Interviewer: What is the target, and where is the binding site?

Designer: It is a bacterial YCII-related domain-containing protein, possibly just one domain of it. The binder, a nanobody, is modelled against a largely helical surface.

Interviewer: The target sequence is: MQFLIFLYDATDAGAQERRARIRPDHLKRAEHFQHANHLLIGGALLNDAGDVIGSAAAIQFDTRAELDEWFNTDPYKLGNVWARMEVHNFRVAPHYNIQPIIKETH

The starting nanobody is: EVQLVESGGGLVQPGGSLTLSCAASGSDLSIMMMAWYRQAPGKKRELVAGIFGSGVTFYMDSVKGRFTISRDNAKNSVYLQMNSLRAEDTAVYYCAAELDTPSGYMYWGQGTLVTVSS

Here is the predicted structure of the unmutated complex.
Amino acid sequence: MQFLIFLYDATDAGAQERRARIRPDHLKRAEHFQHANHLLIGGALLNDAGDVIGSAAAIQFDTRAELDEWFNTDPYKLGNVWARMEVHNFRVAPHYNIQPIIKETH
Amino acid sequence: EVQLVESGGGLVQPGGSLTLSCAASGSDLSIMMMAWYRQAPGKKRELVAGIFGSGVTFYMDSVKGRFTISRDNAKNSVYLQMNSLRAEDTAVYYCAAELDTPSGYMYWGQGTLVTVSS
Repeated sequence: MQFLIFLYDATDAGAQERRARIRPDHLKRAEHFQHANHLLIGGALLNDAGDVIGSAAAIQFDTRAELDEWFNTDPYKLGNVWARMEVHNFRVAPHYNIQPIIKETH
Repeated sequence: EVQLVESGGGLVQPGGSLTLSCAASGSDLSIMMMAWYRQAPGKKRELVAGIFGSGVTFYMDSVKGRFTISRDNAKNSVYLQMNSLRAEDTAVYYCAAELDTPSGYMYWGQGTLVTVSS
């Protein structure tokens, strides 16, 4: 299942500082999900002035429950950088050559 | 294989203190995060506090200023110092770890019971 997601940052005075502090841990985890073909594209969500207001991604999982688990365990969620996830069911256009999810054994 | 062993749970009076410990064991441990979750009867398991591989700490709002997480990298262990305990802190506390691997898999301990009661 493919999703287009928007992840909106918390708006309190400390939110930008928390994002900067936690970004290395977030990017490290995001790299793992990219290498497993879960995270298809990701980036900062910007307002019209170019300020970061969150994140956006195209992401794939077998189920919605797995997407929710990914969100609830991300360093940005655990560290109160992301306040909310908006989820849209999505279909990537055929010419983007999306690879299947790589499953790992535990 | 990673194993997590919690200790330090018990019965304590309101306003009291308790220290939880969690030791991770296994080969080639590279930890992305270690955290404490808790589950009270009839409730969902919830995040309490954690520490990322970078050393950055995080807490749920209701425990900020009362609980302190710390880590001993040489022992692959985390500690949760719980002060000013309240009845609402009564739960089974679970240690969790995510390894620095592509899987994103969370390992869980067996849990340790904390009871805050007069």

How are variants judged?

Designer: Structures and binding effects alike are computed, not measured. Each round compares one substitution with the reference, the best design so far. Numbering is sequential along each chain, with no antibody scheme.

Interviewer: The first round changes binder leucine 99 to aspartate, in CDR3. What happens?

Designer: Leu99 has no consistent target contact, yet the substitution underperforms in silico. The variant cannot be placed reliably, and contacts don't explain why.

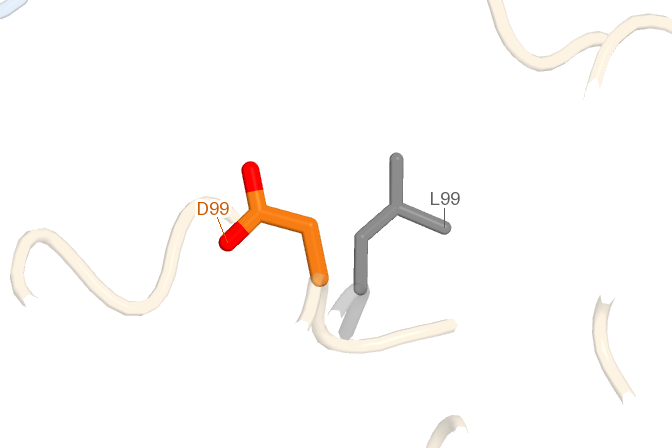
Leucine 99 to aspartate, with the old side chain gray and the new orange; target residues, blue elsewhere, are too distant to draw. Here and below, any dashes link polar atoms that lie close in one sampled model; some don't hold up in repeat predictions, and the text doesn't count them.

Interviewer: And valine 56 to methionine, in CDR2?

Designer: Val56 rests against target Arg21. Methionine is expected to reduce affinity. Its binding geometry is uncertain, perhaps because the longer side chain fits poorly here.

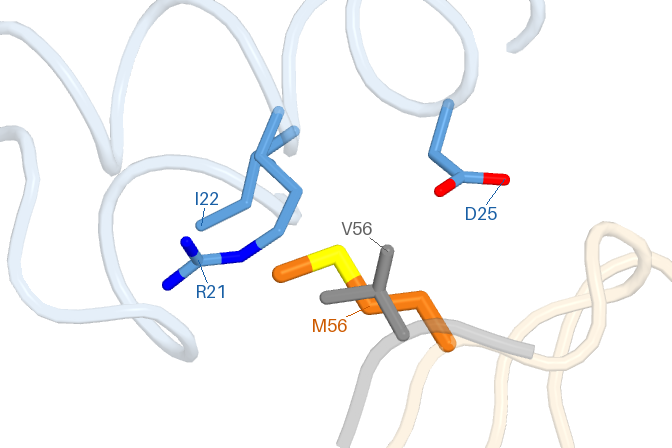
Valine 56 to methionine, with target Arg21, Ile22 and Asp25.

Interviewer: What about phenylalanine 58 to tryptophan, in the same loop?

Designer: Phe58 lies against target Leu78. Tryptophan is inferior by the score. No convincing complex emerges, and the larger ring may crowd the surface.

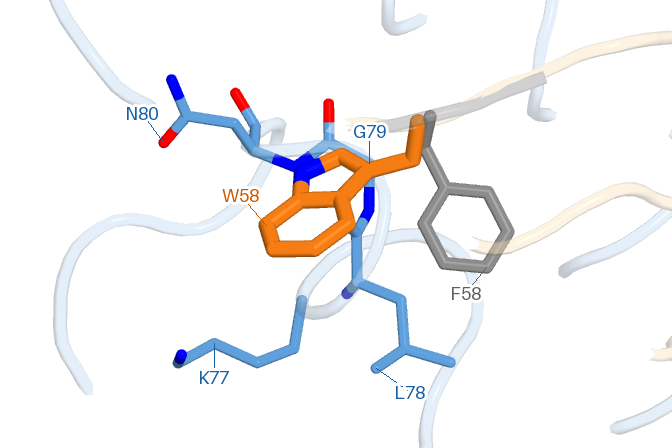
Phenylalanine 58 to tryptophan, with target Lys77, Leu78, Gly79 and Asn80.

Interviewer: And phenylalanine 58 to valine?

Designer: This replaces the same ring on target Leu78. It outperforms in silico by a wide margin and becomes the reference. Val58 contacts target Leu78 and Gly79, while binder Thr57 gains a backbone hydrogen bond to target Arg21. A smaller hydrophobic group probably lets the loop settle closer, which also fits the tryptophan result.

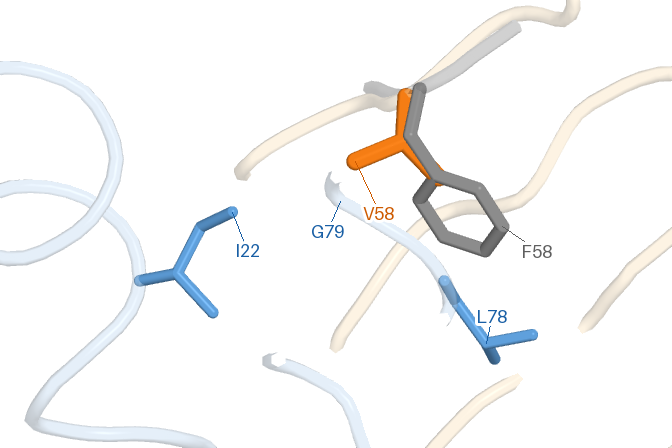
Phenylalanine 58 to valine, with target Ile22, Leu78 and Gly79.

Interviewer: How does glycine 53 to glutamate fare in CDR2?

Designer: The Gly53 backbone hydrogen-bonds to target Asp25. Glutamate underperforms in silico. It forms a salt bridge with target Lys28, but binder positions 53 and 54 both lose their backbone bonds to Asp25. The new charge pair apparently cannot repay that loss.

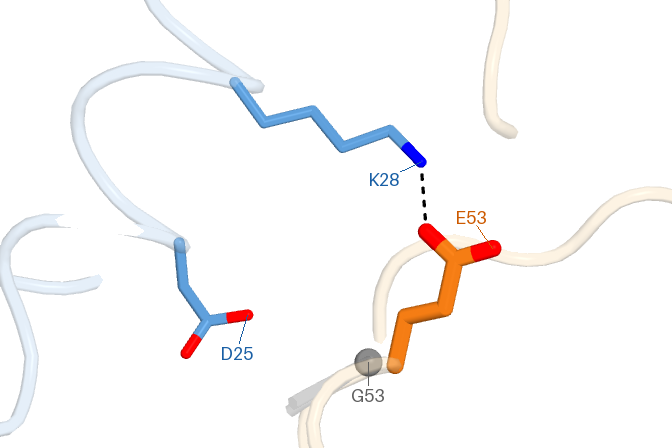
Glycine 53 to glutamate, with target Asp25 and Lys28.

Interviewer: And the opposite charge, glycine 53 to lysine?

Designer: Starting from the same backbone bond to target Asp25, lysine is expected to reduce affinity sharply. It yields no dependable placement. Since both charges fare poorly, the loop may need glycine's small size or backbone freedom.

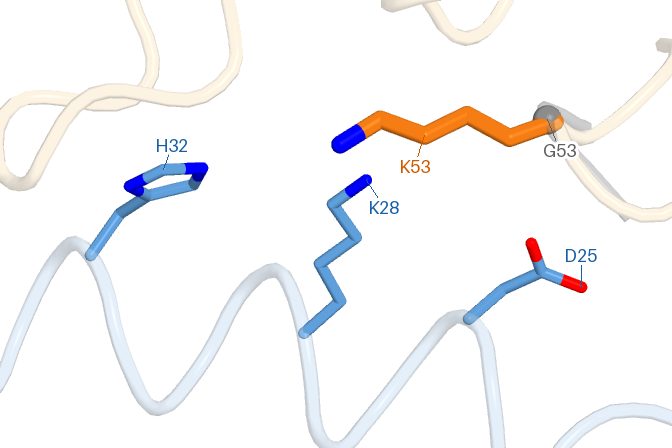
Glycine 53 to lysine, with target Asp25, Lys28 and His32.

Interviewer: What does methionine 106 to threonine do in CDR3?

Designer: Met106 leans on target Thr73. The score is essentially unchanged, so methionine stays. Threonine only grazes target Glu69 and Thr73, while binder Met33 gains contact with target Pro75, possibly compensating.

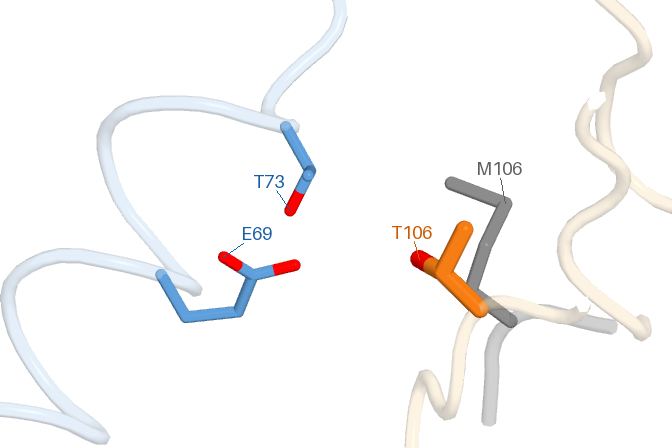
Methionine 106 to threonine, with target Glu69 and Thr73.

Interviewer: And serine 103 to asparagine, also in CDR3?

Designer: Ser103 brushes target Phe33, Glu104 and His106. The variant is about level in silico and is not kept. Asparagine hydrogen-bonds to target His38 and the backbone of target Ile102, but those bonds may merely replace ones made with water.

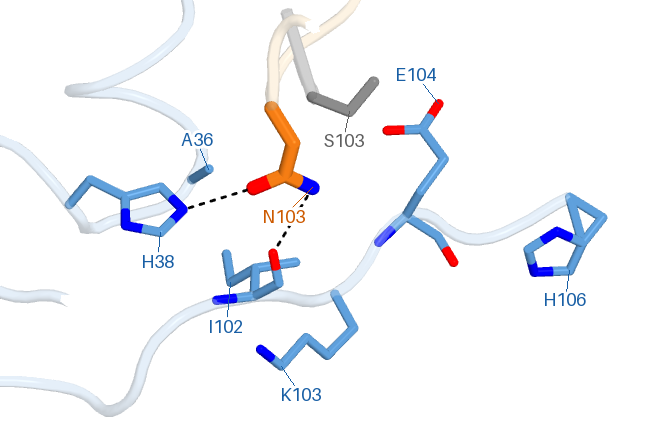
Serine 103 to asparagine, with target residues including His38, Ile102 and Glu104.

Interviewer: Back in CDR2, what about phenylalanine 52 to glutamine?

Designer: Phe52 nestles among target Ile22, Asp25, Pro75 and Leu78. Glutamine is far inferior by the score. The complex becomes uncertain, probably because a flexible polar amide cannot replace a ring on this mostly hydrophobic patch.

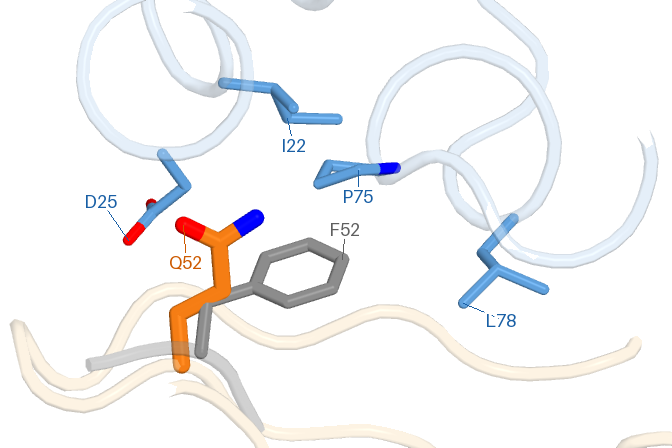
Phenylalanine 52 to glutamine, with target Ile22, Asp25, Pro75 and Leu78.

Interviewer: And phenylalanine 52 to tyrosine?

Designer: This adds a hydroxyl to the ring touching those four target residues. It underperforms badly in silico, with no trustworthy binding arrangement. The hydroxyl may lack room or a hydrogen-bond partner, so aromatic character alone seems insufficient.

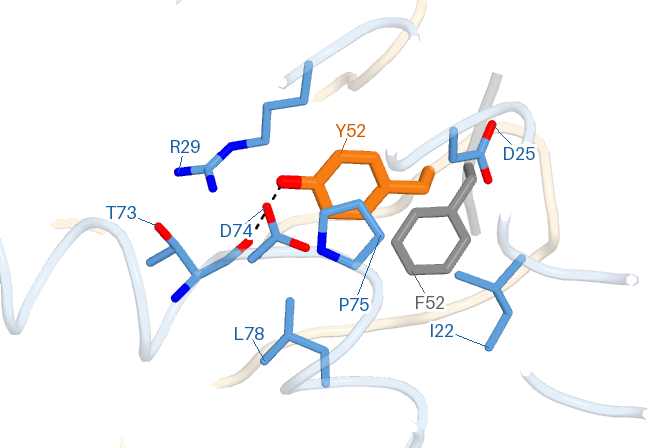
Phenylalanine 52 to tyrosine, with target residues including Asp25, Pro75 and Leu78.

Interviewer: What comes of glutamate 98 to aspartate, in CDR3?

Designer: Glu98 lies along target Arg29 and forms a salt bridge with it. Aspartate is expected to reduce affinity greatly. The bridge survives and binder Thr101 gains contact with target Glu104, but the packing against Arg29 disappears. Glutamate's extra methylene probably matters alongside its charge.

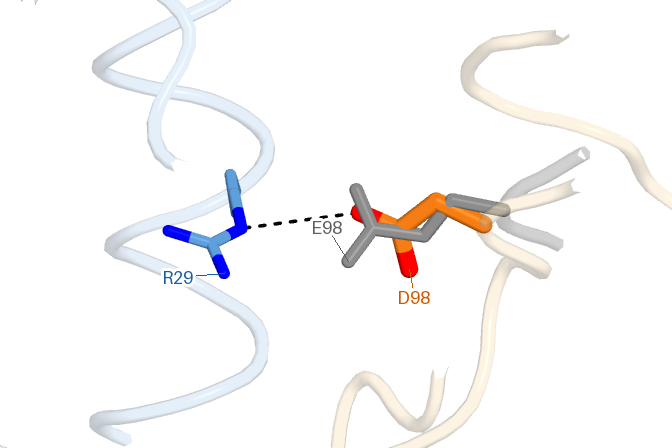
Glutamate 98 to aspartate, with target Arg29.

Interviewer: And binder threonine 101 to aspartate?

Designer: Thr101 makes a backbone hydrogen bond to target His32. By the score, aspartate is much inferior. The bond gives way to a glancing contact, perhaps because another negative charge beside binder Asp100 shifts CDR3.

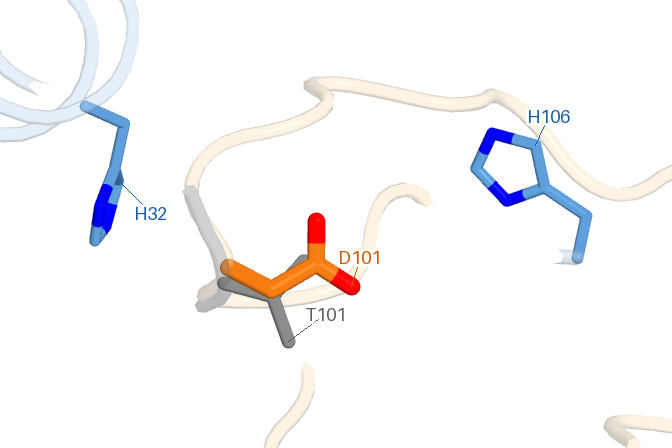
Threonine 101 to aspartate, with target His32 and His106.

Interviewer: Further along CDR3, what about glycine 104 to proline?

Designer: Gly104 hardly reaches target Phe33. Proline is expected to enhance affinity and joins Val58 in the reference. It sits against target Phe33, Glu66, Glu69 and Trp70, with a backbone hydrogen bond to target Thr73. Binder Met33 also gains contact with target Leu78. The ring probably fills space beside the aromatic residues while stiffening the loop.

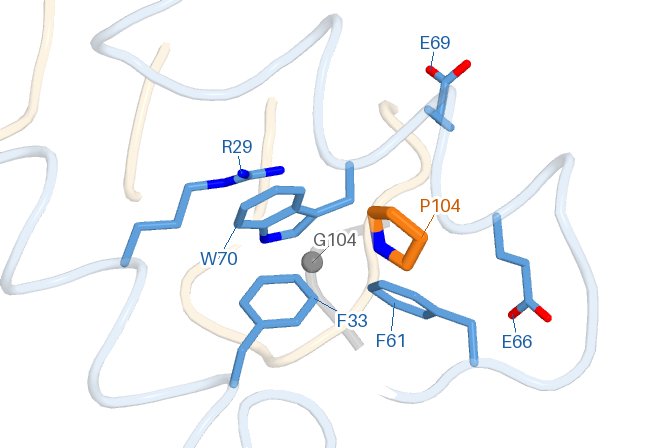
Glycine 104 to proline, with target residues including Phe33, Glu66, Glu69 and Trp70.

Interviewer: How does binder phenylalanine 52 to aspartate compare?

Designer: Phe52 still touches target Ile22, Asp25, Pro75 and Leu78. The substitution underperforms heavily in silico, leaving no credible placement. It likely sacrifices hydrophobic packing while putting a like charge near target Asp25.

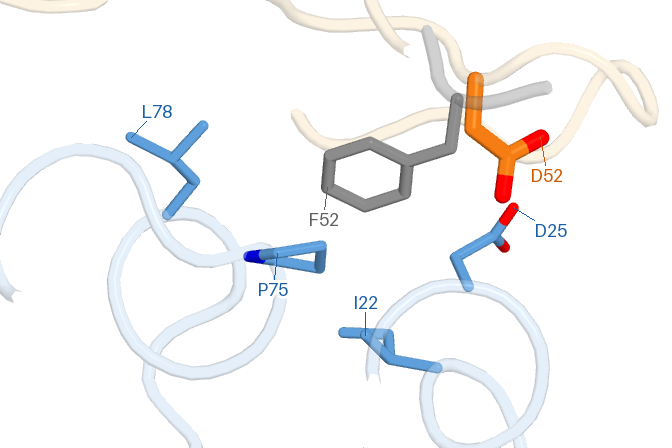
Phenylalanine 52 to aspartate, with target Ile22, Asp25, Pro75 and Leu78.

Interviewer: And binder methionine 106 to leucine?

Designer: Met106 still rests on target Thr73. Leucine is superior by the score and is carried forward. It keeps that contact, while binder Met33 loses its packing against target Leu78. The contacts don't explain the gain, though a less flexible hydrophobic side chain may cost less to hold in place.

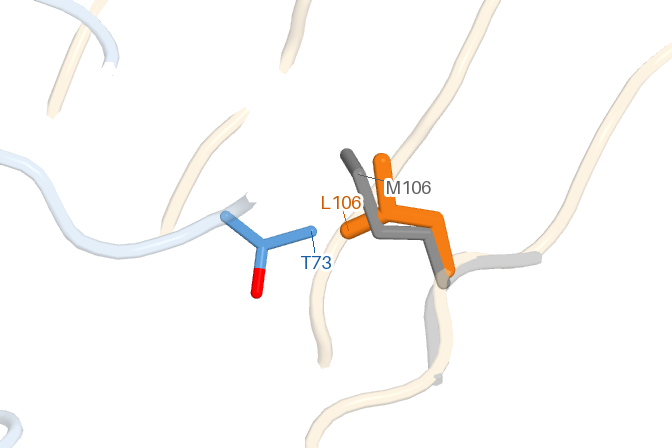
Methionine 106 to leucine, with target Thr73.

Interviewer: What does phenylalanine 52 to tyrosine do in this reference?

Designer: Here binder Phe52 contacts target Asp25, Pro75 and Leu78. Again tyrosine is expected to reduce affinity steeply, and the complex is poorly defined. The CDR3 changes apparently do nothing to accommodate the hydroxyl.

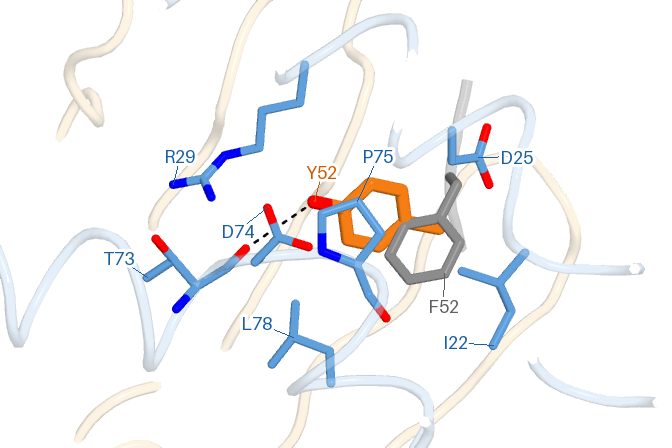
Phenylalanine 52 to tyrosine, with target residues including Asp25, Pro75 and Leu78.

Interviewer: And binder proline 104 to tyrosine?

Designer: Pro104 touches target Phe33, Glu66, Glu69 and Trp70, and its backbone bonds to Thr73. Tyrosine underperforms in silico. On the target, it trades Phe33 for Phe61, and the Thr73 hydrogen bond for one to Glu66. Binder Asp100 gains a salt bridge with target Lys28, but binder Tyr105 loses its packing against target Glu66 and Glu69. Compact proline probably positions the loop better.

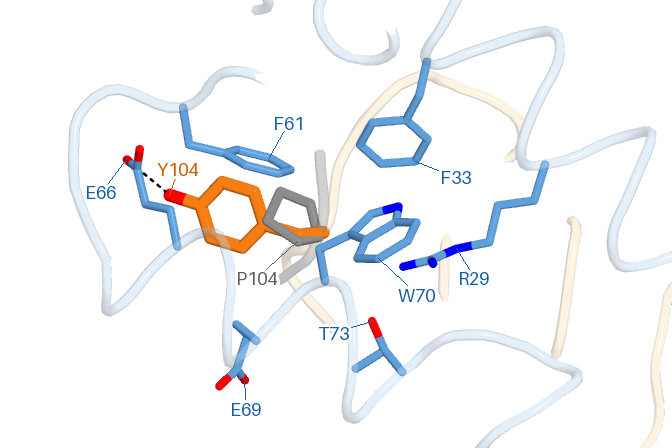
Proline 104 to tyrosine, with target residues including Phe33, Phe61, Glu66 and Thr73.

Interviewer: What about binder threonine 101 to isoleucine?

Designer: Thr101 now only skims target Phe33. Predicted affinity is about the same, so threonine stays. Isoleucine lightly touches target Phe33 and Glu104, while binder Pro102 loses its packing against Phe33. The added hydrophobic surface seems to find little to cover.

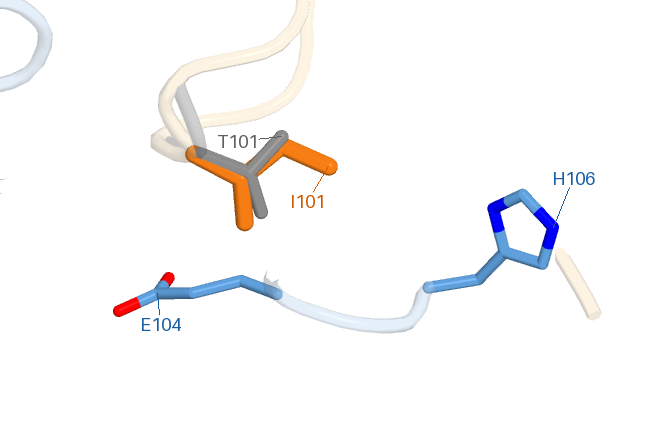
Threonine 101 to isoleucine, with target Glu104 and His106.

Interviewer: Which design is best overall?

Designer: The one combining phenylalanine 58 to valine, glycine 104 to proline and methionine 106 to leucine. It far outperforms the start in silico, and its interface is confidently predicted.

Its sequence is: EVQLVESGGGLVQPGGSLTLSCAASGSDLSIMMMAWYRQAPGKKRELVAGIFGSGVTVYMDSVKGRFTISRDNAKNSVYLQMNSLRAEDTAVYYCAAELDTPSPYLYWGQGTLVTVSS

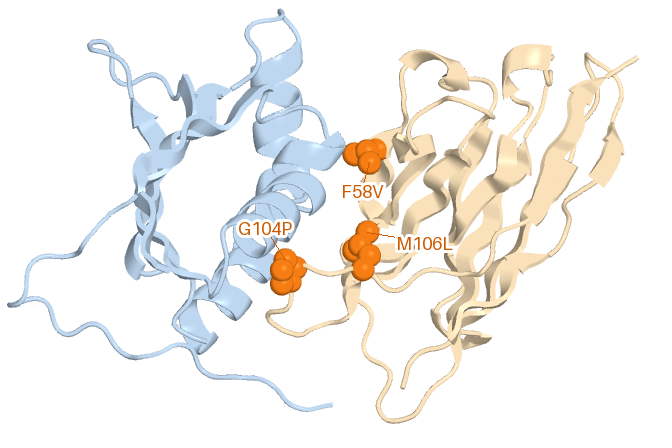
The whole final complex, with the target pale blue, the binder pale orange and side chains that differ from the start as orange spheres.

Interviewer: What does this target want from a binder?

Designer: In CDR2, the predictions favor phenylalanine at 52 against target Pro75 and Leu78, glycine at 53, and compact valines at 56 and 58. Binder Ser54 and the Thr57 backbone supply hydrogen bonds to target Asp25 and Arg21, respectively.

In CDR3, they favor glutamate at 98, long enough to both pair with and lie along target Arg29, proline at 104 against target Phe33 and Trp70, and leucine at 106 on target Thr73. Binder Asp100, Pro102 and Tyr105 add contacts, though no round varies them.

They disfavor polar groups at 52, extra bulk at 56 or 58, charge at 53, aspartate at 98, 99 or 101, and tyrosine in place of Pro104. On this surface, close fit appears to count for more than an added hydrogen bond or salt bridge.